# Shaping a minibinder against an acetoin-system acetyltransferase

The starting design is a 75-residue helical minibinder. Its first helix lies along strands and loops of the target, its second meets one of those loops, and its third stays clear. The target is the dihydrolipoyllysine-residue acetyltransferase component of the acetoin cleaving system from Pseudomonadota, possibly a single domain of it.

Target sequence: MSGITPIVMPKWGLSMSEGTVVAWLVDVGDEIEVGTPILDVETDKIANAVEAPDPGVLRRKVASDGELLPVKALLGVMGGSDVSDADIDATSRPT

Starting design: SPAARRRRANLEKIMEGDLEEWLEKNGPSEESLRRFREEMKEFVVDQGMGVSDKVVDEVFVRVSRRALARYRRRQ

A model of the two together, with the target as the first chain:
């Protein structure tokens, strides 16, 4: 999708299947550069920050602090400020 | 670069956790450690972590010293 970057739970180990969202490090509306830490995730083995894969604005927080989620679960949505709320919301819908 | 240093640091954290678990399951033989390194190289490619095989090997040298020392103390 043009200008939209979904943020998903990473796989941080050979046997990792899930992780806990510890805390968001940025807020909706923040302009974010590639590589900026945007939320902390903890597994049974490590804690580390998820980094922004593309530049843009954090448009939605989908995961909540404290939530245990599987690898690839949608955590949030980044996109350009010019992307409509409707397009952002379509990406944010739970499945 | 700063991005490269951060990717290396992330790999180090991941590898340390994985190697600790690997040693308990598979032991510390040369063959076991060779298999672990190959698994990590495949993993970094599969996850698109942006690190080379050379970086994996370098991180492994550092991580394995710590992990093997801890493993041997528990034996």
């Amino acid at each position: 999708m043009s200008g939209i970057t979904p943020i998903v739970m990473p796989k941080w180990g050979l046997s990792m299947s899930e992780g806990t969202v510890v805390a968001w490090l940025v807020d909706v509306g923040d302009e974010i550069e590639v590589g900026t830490p945007i939320l902390d995730v903890e597994t049974d083995k490590i804690a580390n920050a998820v980094e922004a894969p593309d530049p843009g604005v954090l448009r939605r927080k989908v995961a909540s602090d404290g939530e245990l989620l599987p690898v690839k679960a949608l955590l949030g949505v980044m996109g350009g400020s010019d992307v409509s709320d409707a397009d952002i919301d379509a990406t944010s819908r739970p499945t | 670069s700063p991005a490269a240093r951060r990717r290396r640091a992330n790999l180090e954290k991941i590898m340390e956790g994985d190697l600790e678990e690997w040693l308990e399951k598979n032991g510390p033989s040369e063959e076991s450690l060779r298999r672990f390194r190959e698994e990590m190289k495949e993993f970094v490619v599969d996850q698109g972590m942006g690190v080379s095989d050379k970086v994996v090997d370098e991180v492994f040298v550092r991580v394995s010293r710590r992990a093997l020392a801890r493993y041997r103390r528990r034996q």

Every structure here is a computer model, and every verdict on binding is a prediction drawn from the modeled interface, with nothing measured.

On the binder's first helix, Arg6 forms a salt bridge with target Glu51, Asn10 hydrogen-bonds to target Asn48, and Ile14 rests against target Trp12. Binder Asp18 lies against target Gly13 and Leu14, hydrogen-bonding to the backbone of the latter. Binder Glu21 hydrogen-bonds to target Ser15 and pairs with target Lys45.

From the second helix, Glu39 and Met40 touch target Leu14, Phe43 covers the target loop from Lys11 to Leu14, and Gln47 meets target Lys11.

Each trial changes binder residues in the running best, initially the starting design, and is compared with it.

## Gly17Phe/Glu42Arg/Glu58Arg

Is Gly17Phe/Glu42Arg/Glu58Arg a gain, a loss or neutral for binding?

Prediction: A loss, so the starting design stays.

Binder Gly17, on the first helix, only grazes target Lys45, while Glu42 and Glu58, on the second and third helices, have no steady partners. The variant cannot be placed reliably on the target, so its contacts are unknown. A phenyl ring may be too large for position 17, although the charge reversals could also matter.

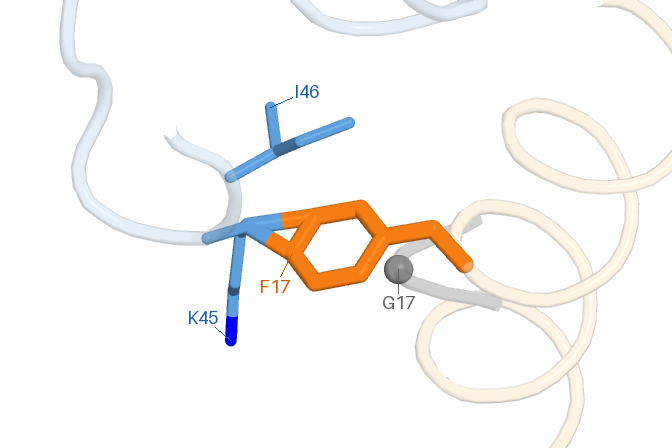
Gly17Phe beside target Lys45 and Ile46, with the old residue in gray, the new side chain in orange and target residues in blue. These views use one predicted model apiece and draw its polar contacts as dashes; the discussion ignores those that don't recur across predictions.

## Glu21Tyr/Trp22Met/Met40Glu

Is Glu21Tyr/Trp22Met/Met40Glu likely to hurt the interaction?

Prediction: Yes, it likely does, and the changes are dropped.

No dependable bound arrangement emerges. Tyrosine lacks the charge that binder Glu21 offers target Lys45. Binder Trp22 brushes target Leu14 and Met40 presses against it, so the other changes shrink one greasy neighbor of that leucine and put a charge on another. Either kind of disruption could explain the result.

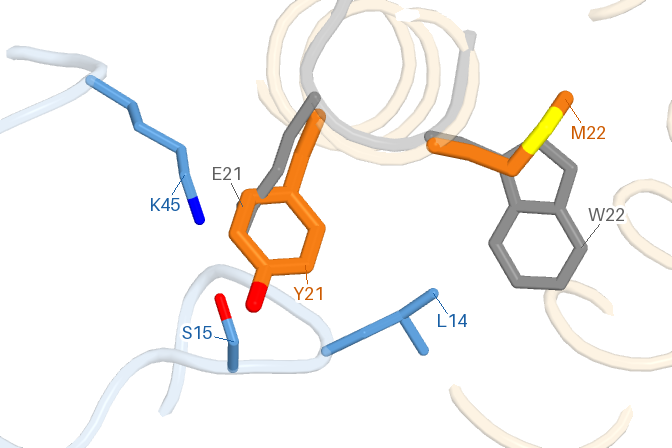
Glu21Tyr/Trp22Met laid onto the earlier design's pose, with target Leu14, Ser15 and Lys45.

## Arg6Glu/Lys13Arg/Glu21Ala

Does Arg6Glu/Lys13Arg/Glu21Ala leave affinity intact?

Prediction: No, affinity drops sharply, and the starting design remains.

The model finds no convincing fit. Binder Glu6 would face target Glu51 with a like charge, and Ala21 can bond with neither Ser15 nor Lys45 of the target. Losing salt bridges at both ends of the first helix's contact strip is a plausible cause. Binder Lys13 only skims target Ile46, Ala47 and Asn48, and the effect of arginine there is unclear.

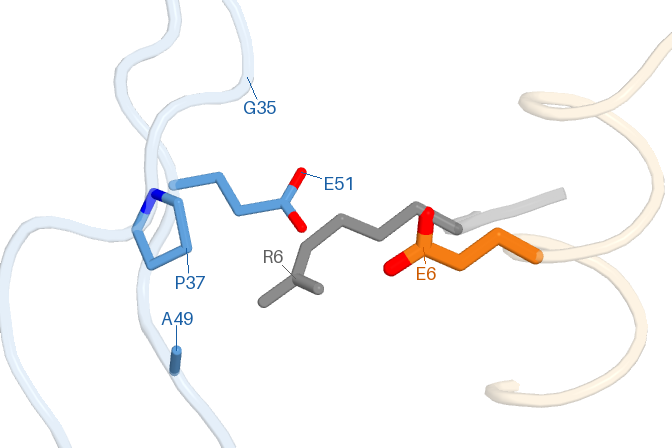
Arg6Glu near target Gly35, Pro37, Ala49 and Glu51.

## Lys13Val/Asp18Trp/Met40Val

How should we label Lys13Val/Asp18Trp/Met40Val: gain, loss or neutral?

Prediction: A large loss, and nothing is kept.

Binder Asp18 fits against the target's Gly13 and Leu14 and accepts a backbone hydrogen bond. Tryptophan is much bulkier and cannot accept that bond in the same way. The valines shorten the reach of positions 13 and 40 and suit helices poorly. These remain inferences, since the variant has no trustworthy pose.

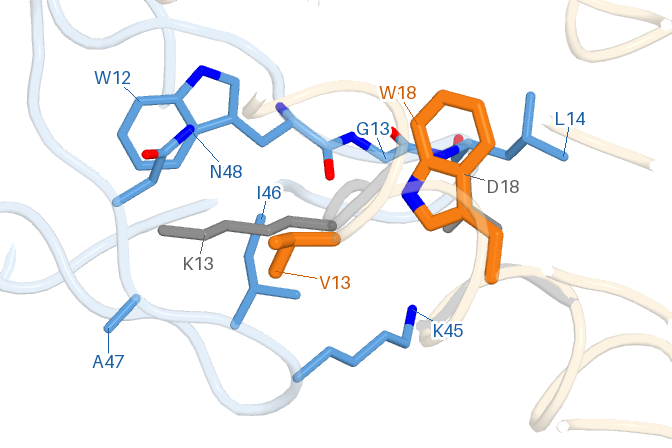
Asp18Trp and Lys13Val laid onto the earlier design's pose, near target Trp12 to Leu14 and Lys45 to Asn48.

## Gly17Ala/Glu42Lys

Would you expect Gly17Ala/Glu42Lys to hurt the interaction?

Prediction: No, it should help, and this becomes the running best.

Where glycine hardly reached target Lys45, binder Ala17 now sits against it. Binder Lys13 also gains a hydrogen bond to the backbone of target Ala47. Position 42 still has no steady partner. A methyl group may fill a small gap and steady the helix, where phenylalanine may have been too big, though Lys42 could contribute indirectly.

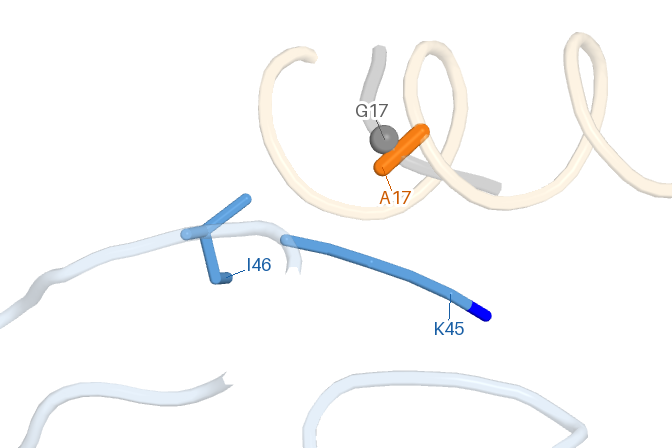
Gly17Ala beside target Lys45 and Ile46.

## Asp18Gln/Phe36His/Glu39Lys

Is affinity preserved with Asp18Gln/Phe36His/Glu39Lys?

Prediction: No, it falls steeply, and the changes are discarded.

All three original binder residues touch target Leu14, and without them no reliable complex is modeled. Glutamine is longer than aspartate and uncharged, histidine is more polar than phenylalanine, and lysine reverses the charge at position 39. Together they probably spoil the pocket around that leucine.

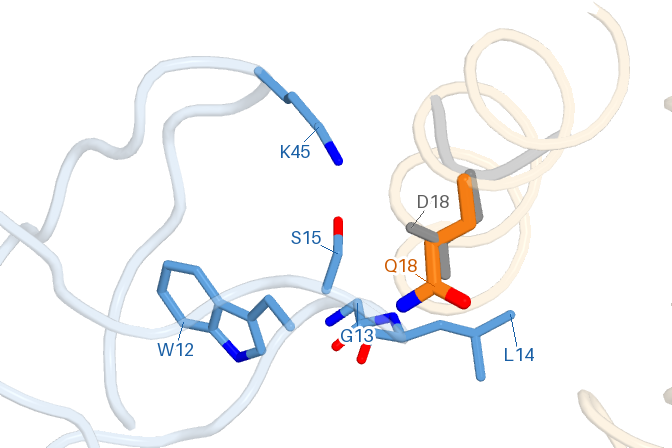
Asp18Gln laid onto the earlier design's pose, with target Trp12 to Ser15 and Lys45.

## Ala17Leu/Val55Thr/Ala67Val

Where does Ala17Leu/Val55Thr/Ala67Val fall: gain, loss or neutral?

Prediction: A loss, so Ala17 stays.

Binder positions 55 and 67 lie on the third helix, without steady target contact, whereas Ala17 touches target Lys45. The variant's placement is uncertain. Leucine, like phenylalanine earlier, may overfill position 17, but an effect of the other changes on the binder's fold cannot be excluded.

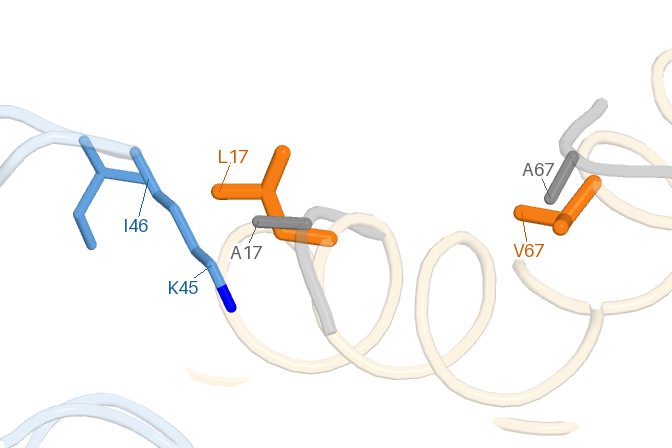
Ala17Leu and Ala67Val, with target Lys45 and Ile46.

## Arg6Gln/Glu21Asp/Phe36Tyr

Could Arg6Gln/Glu21Asp/Phe36Tyr harm the interaction?

Prediction: Yes, it likely harms it badly, and the running best holds.

These substitutions look mild, yet the model cannot settle on a pose. Binder Gln6 has no charge for target Glu51. Asp21 keeps its charge but is a carbon shorter, and may fall short of target Ser15 and Lys45. Tyr36 adds a hydroxyl to a ring that lay against target Leu14.

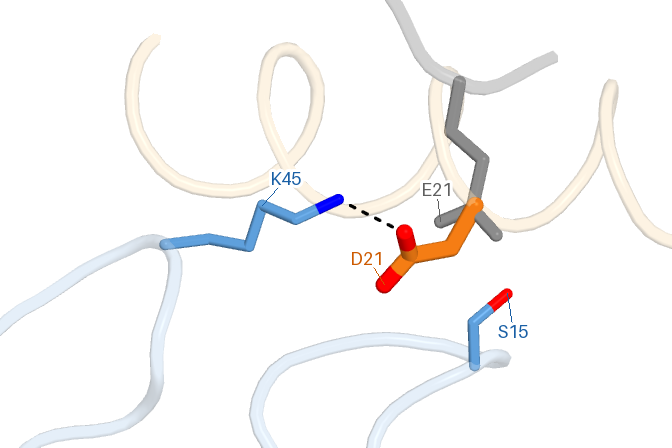
Glu21Asp near target Ser15 and Lys45.

## Arg6Lys/Asp18Val

Does affinity survive Arg6Lys/Asp18Val?

Prediction: No, it drops a long way, and neither change is kept.

Again the bound arrangement is unresolved. Lysine retains the positive charge facing target Glu51, though with less reach than arginine. The valine side chain cannot hydrogen-bond to the backbone of target Leu14, which makes position 18 the likelier cause, although the two changes are not separated.

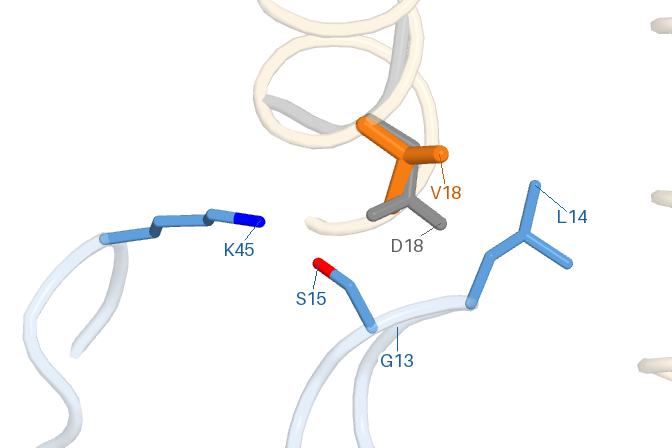
Asp18Val laid onto the earlier design's pose, with target Gly13, Leu14, Ser15 and Lys45.

## Met40Ala/Phe43Tyr

Would you call Met40Ala/Phe43Tyr a gain, a loss or neutral?

Prediction: A loss, so the running best is unchanged.

Binder Tyr43 still covers the target loop and adds hydrogen bonds to the backbone of Lys11 and Gly13. Binder Glu21 also leans on target Lys45. Ala40, however, loses methionine's contact with target Leu14. Perhaps that packing outweighs the new bonds, which must also repay the cost of taking a hydroxyl out of water.

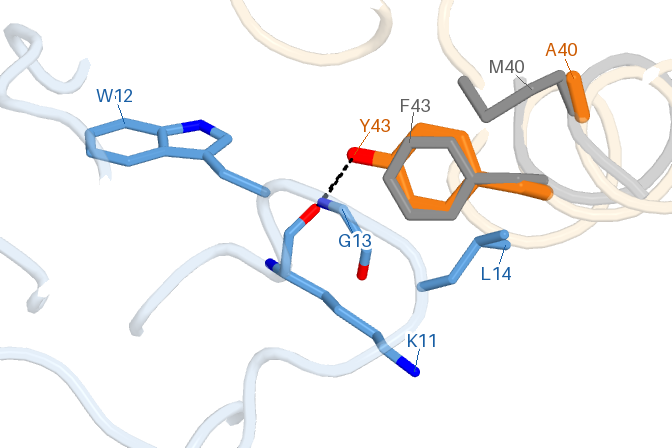
Phe43Tyr and Met40Ala beside target Lys11, Trp12, Gly13 and Leu14.

## Arg6Ala/Asn10Gln/Ala17Glu

Is the interaction likely to suffer from Arg6Ala/Asn10Gln/Ala17Glu?

Prediction: Yes, severely, and the variant is set aside.

Binder Ala6 cannot pair with target Glu51, and Gln10 lengthens the side chain that bonded to target Asn48. Glu17 might seem a natural partner for target Lys45, but it is another larger residue in what appears to be a tight space. With no credible pose, we cannot tell which matters most.

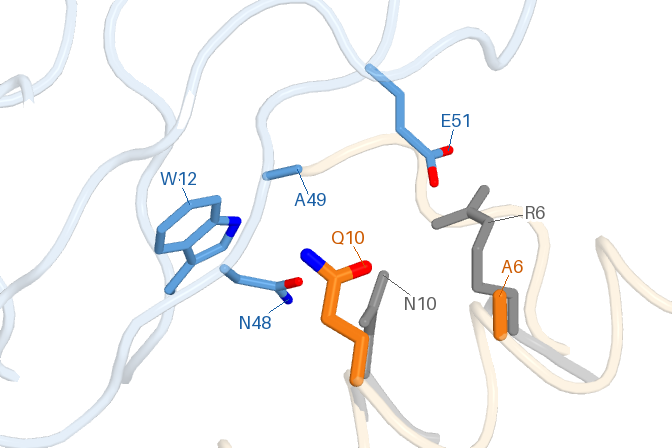
Asn10Gln and Arg6Ala near target Trp12, Asn48, Ala49 and Glu51.

## Asn10Leu/Glu38Ala/Phe43Ser

Does Asn10Leu/Glu38Ala/Phe43Ser leave affinity where it was?

Prediction: No, affinity rises greatly, making this the running best.

Binder Leu10 trades the hydrogen bond to target Asn48 for packing against both Asn48 and Trp12. Position 38, on the second helix, has no steady partner before or after. Ser43 gives up most of phenylalanine's contact with the loop and only brushes target Leu14. Burying leucine against the tryptophan ring is the most plausible source of the gain, though it is not tested alone.

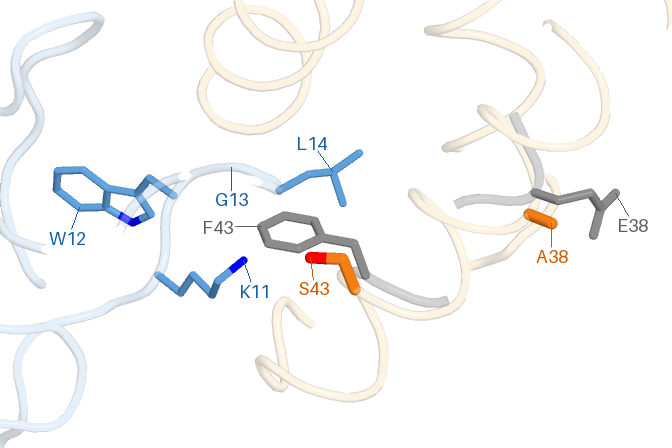
Phe43Ser and Glu38Ala, with target Lys11, Trp12, Gly13 and Leu14.

## Asp18Met/Phe36Val/Ser43Met

Gain, loss or neutral: which describes Asp18Met/Phe36Val/Ser43Met?

Prediction: A large loss, and the changes go no further.

Binder Met18 still touches target Gly13 and Leu14 but loses the backbone hydrogen bond. Val36 and the unchanged Met40 both lose contact with Leu14, while Met43 only skims target Lys11 to Gly13.

Elsewhere, binder Arg6 stops packing against target Glu51 and bonds to the backbone of target Gly35. Binder Ile14 reaches target Ile46, and binder Gln47 bonds to the backbone of target Lys11. These additions apparently cannot offset the dismantled pocket around Leu14.

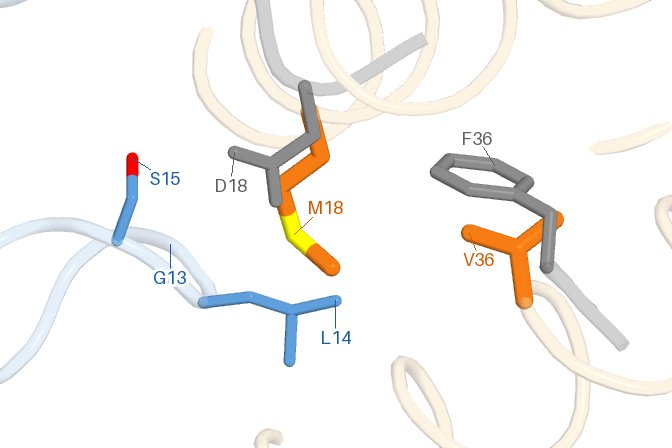
Asp18Met and Phe36Val near target Gly13, Leu14 and Ser15.

## Ser43Phe/Ala67Val/Arg72Tyr

Should we expect Ser43Phe/Ala67Val/Arg72Tyr to hurt the interaction?

Prediction: No, it should help, and all three changes are carried forward.

Binder Phe43 once more spreads across target Lys11, Trp12, Gly13 and Leu14, which suggests that this loop suits a broad ring. Positions 67 and 72, on the third helix, have no steady target contact before or after. The restored ring probably explains the gain, hinting that the earlier improvement came despite Ser43.

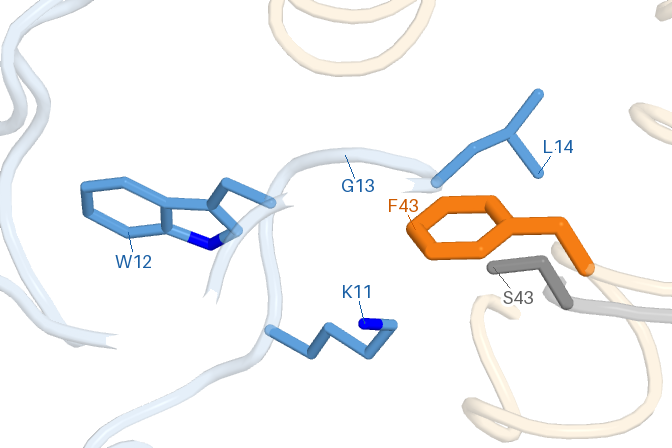
Ser43Phe against target Lys11, Trp12, Gly13 and Leu14.

## Leu10Ala/Lys13Arg/Gln47Glu

Does affinity hold up under Leu10Ala/Lys13Arg/Gln47Glu?

Prediction: No, it falls sharply, and the running best stands.

Binder Ala10 no longer reaches target Trp12 or Asn48. In the running best, Lys13 lies against target Ile46 and hydrogen-bonds to Asn48 and the backbone of Ala47. Arginine keeps only the Asn48 bond, and binder Arg6 loses its packing on target Glu51. Binder Glu47 stays against target Lys11 and gains a salt bridge with target Lys72, evidently too little to compensate.

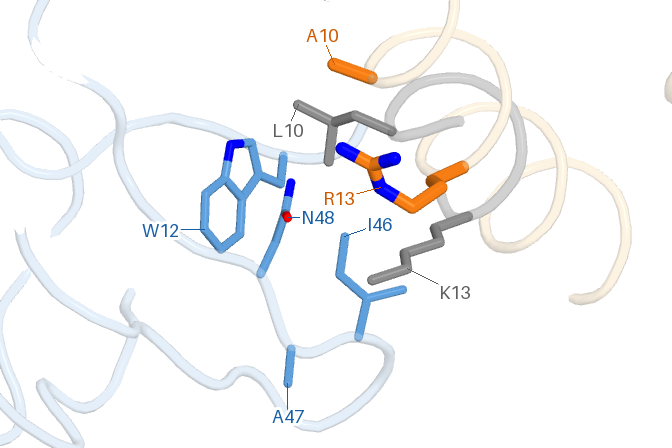
Lys13Arg and Leu10Ala near target Trp12, Ile46, Ala47 and Asn48.

## Arg6Ser/Lys13Glu

Which label fits Arg6Ser/Lys13Glu: gain, loss or neutral?

Prediction: A loss, and both changes are dropped.

Binder Ser6 loses the salt bridge and hardly reaches target Glu51. Glu13 only grazes target Ile46 and loses both hydrogen bonds, as expected when a carboxylate replaces a donor. The first helix's hold on the target strands probably loosens at both points.

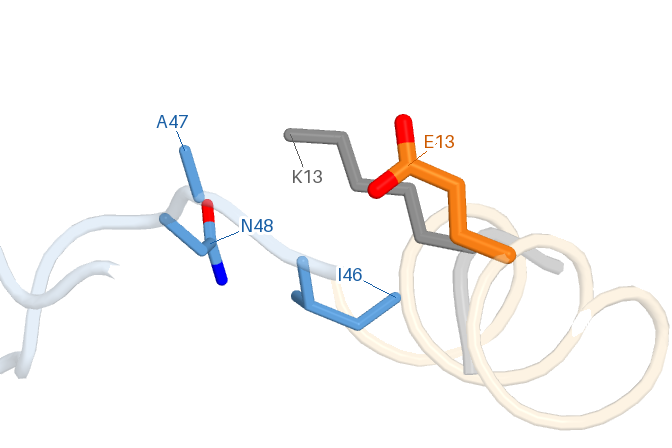
Lys13Glu beside target Ile46, Ala47 and Asn48.

## Lys13Gln/Asp18Arg/Glu21Arg

Is Lys13Gln/Asp18Arg/Glu21Arg likely to weaken the interaction?

Prediction: Yes, greatly, and the running best is retained.

The variant has no reliable placement. Binder Arg18 cannot accept aspartate's hydrogen bond from target Leu14, and Arg21 would confront target Lys45 with a like charge. Gln13 is shorter than lysine and may miss target Ala47 and Asn48.

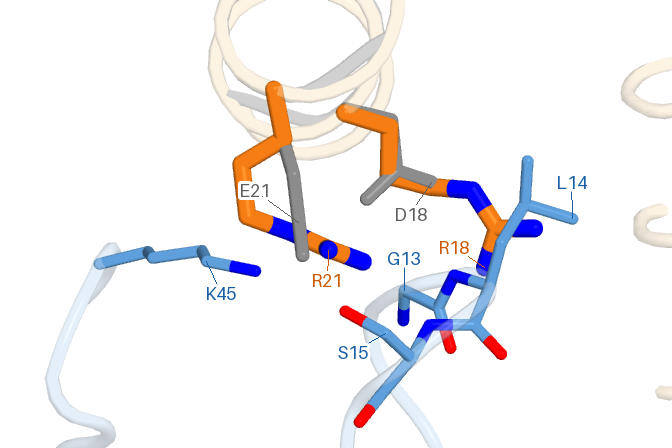
Glu21Arg and Asp18Arg laid onto the earlier design's pose, with target Gly13, Leu14, Ser15 and Lys45.

## What does this target want?

The best design overall comes from the Ser43Phe/Ala67Val/Arg72Tyr trial. It differs from the start by Asn10Leu/Gly17Ala/Glu38Ala/Glu42Lys/Ala67Val/Arg72Tyr and is predicted to bind far better, with a confidently modeled interface.

Final design: SPAARRRRALLEKIMEADLEEWLEKNGPSEESLRRFRAEMKKFVVDQGMGVSDKVVDEVFVRVSRRVLARYYRRQ

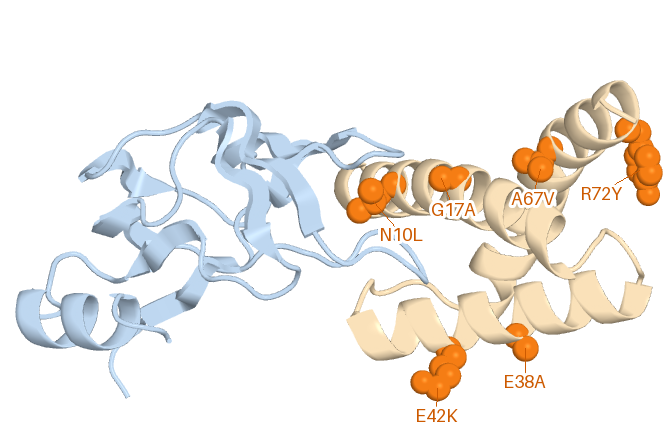
The final complex, with the target in pale blue, the binder in pale orange and side chains that differ from the start as orange spheres.

Since changes always come in groups, the preferences at individual positions are inferences. The predictions favor nonpolar cover for the target's Lys11 to Leu14 loop. Binder Leu10 and Ile14 meet target Trp12, while Trp22, Phe36, Met40 and the stem of Glu39 surround target Leu14. Binder Phe43 spans the loop, with Gln47 beside target Lys11.

They also favor closely matched polar partners on the first helix: Arg6 for target Glu51, Lys13 for target Ala47 and Asn48, Asp18 for the backbone of target Leu14, and Glu21 for target Ser15 and Lys45. Every variant that replaces one of these is predicted to bind less well. Position 17 appears to need a small side chain such as alanine, and the contacts do not explain any benefit at positions 38, 42, 67 or 72.

The predictions argue against bulk at position 17, reversed or shortened charges at the polar anchors, and smaller or more polar side chains around target Trp12 and Leu14, even when a new hydrogen bond or salt bridge appears elsewhere.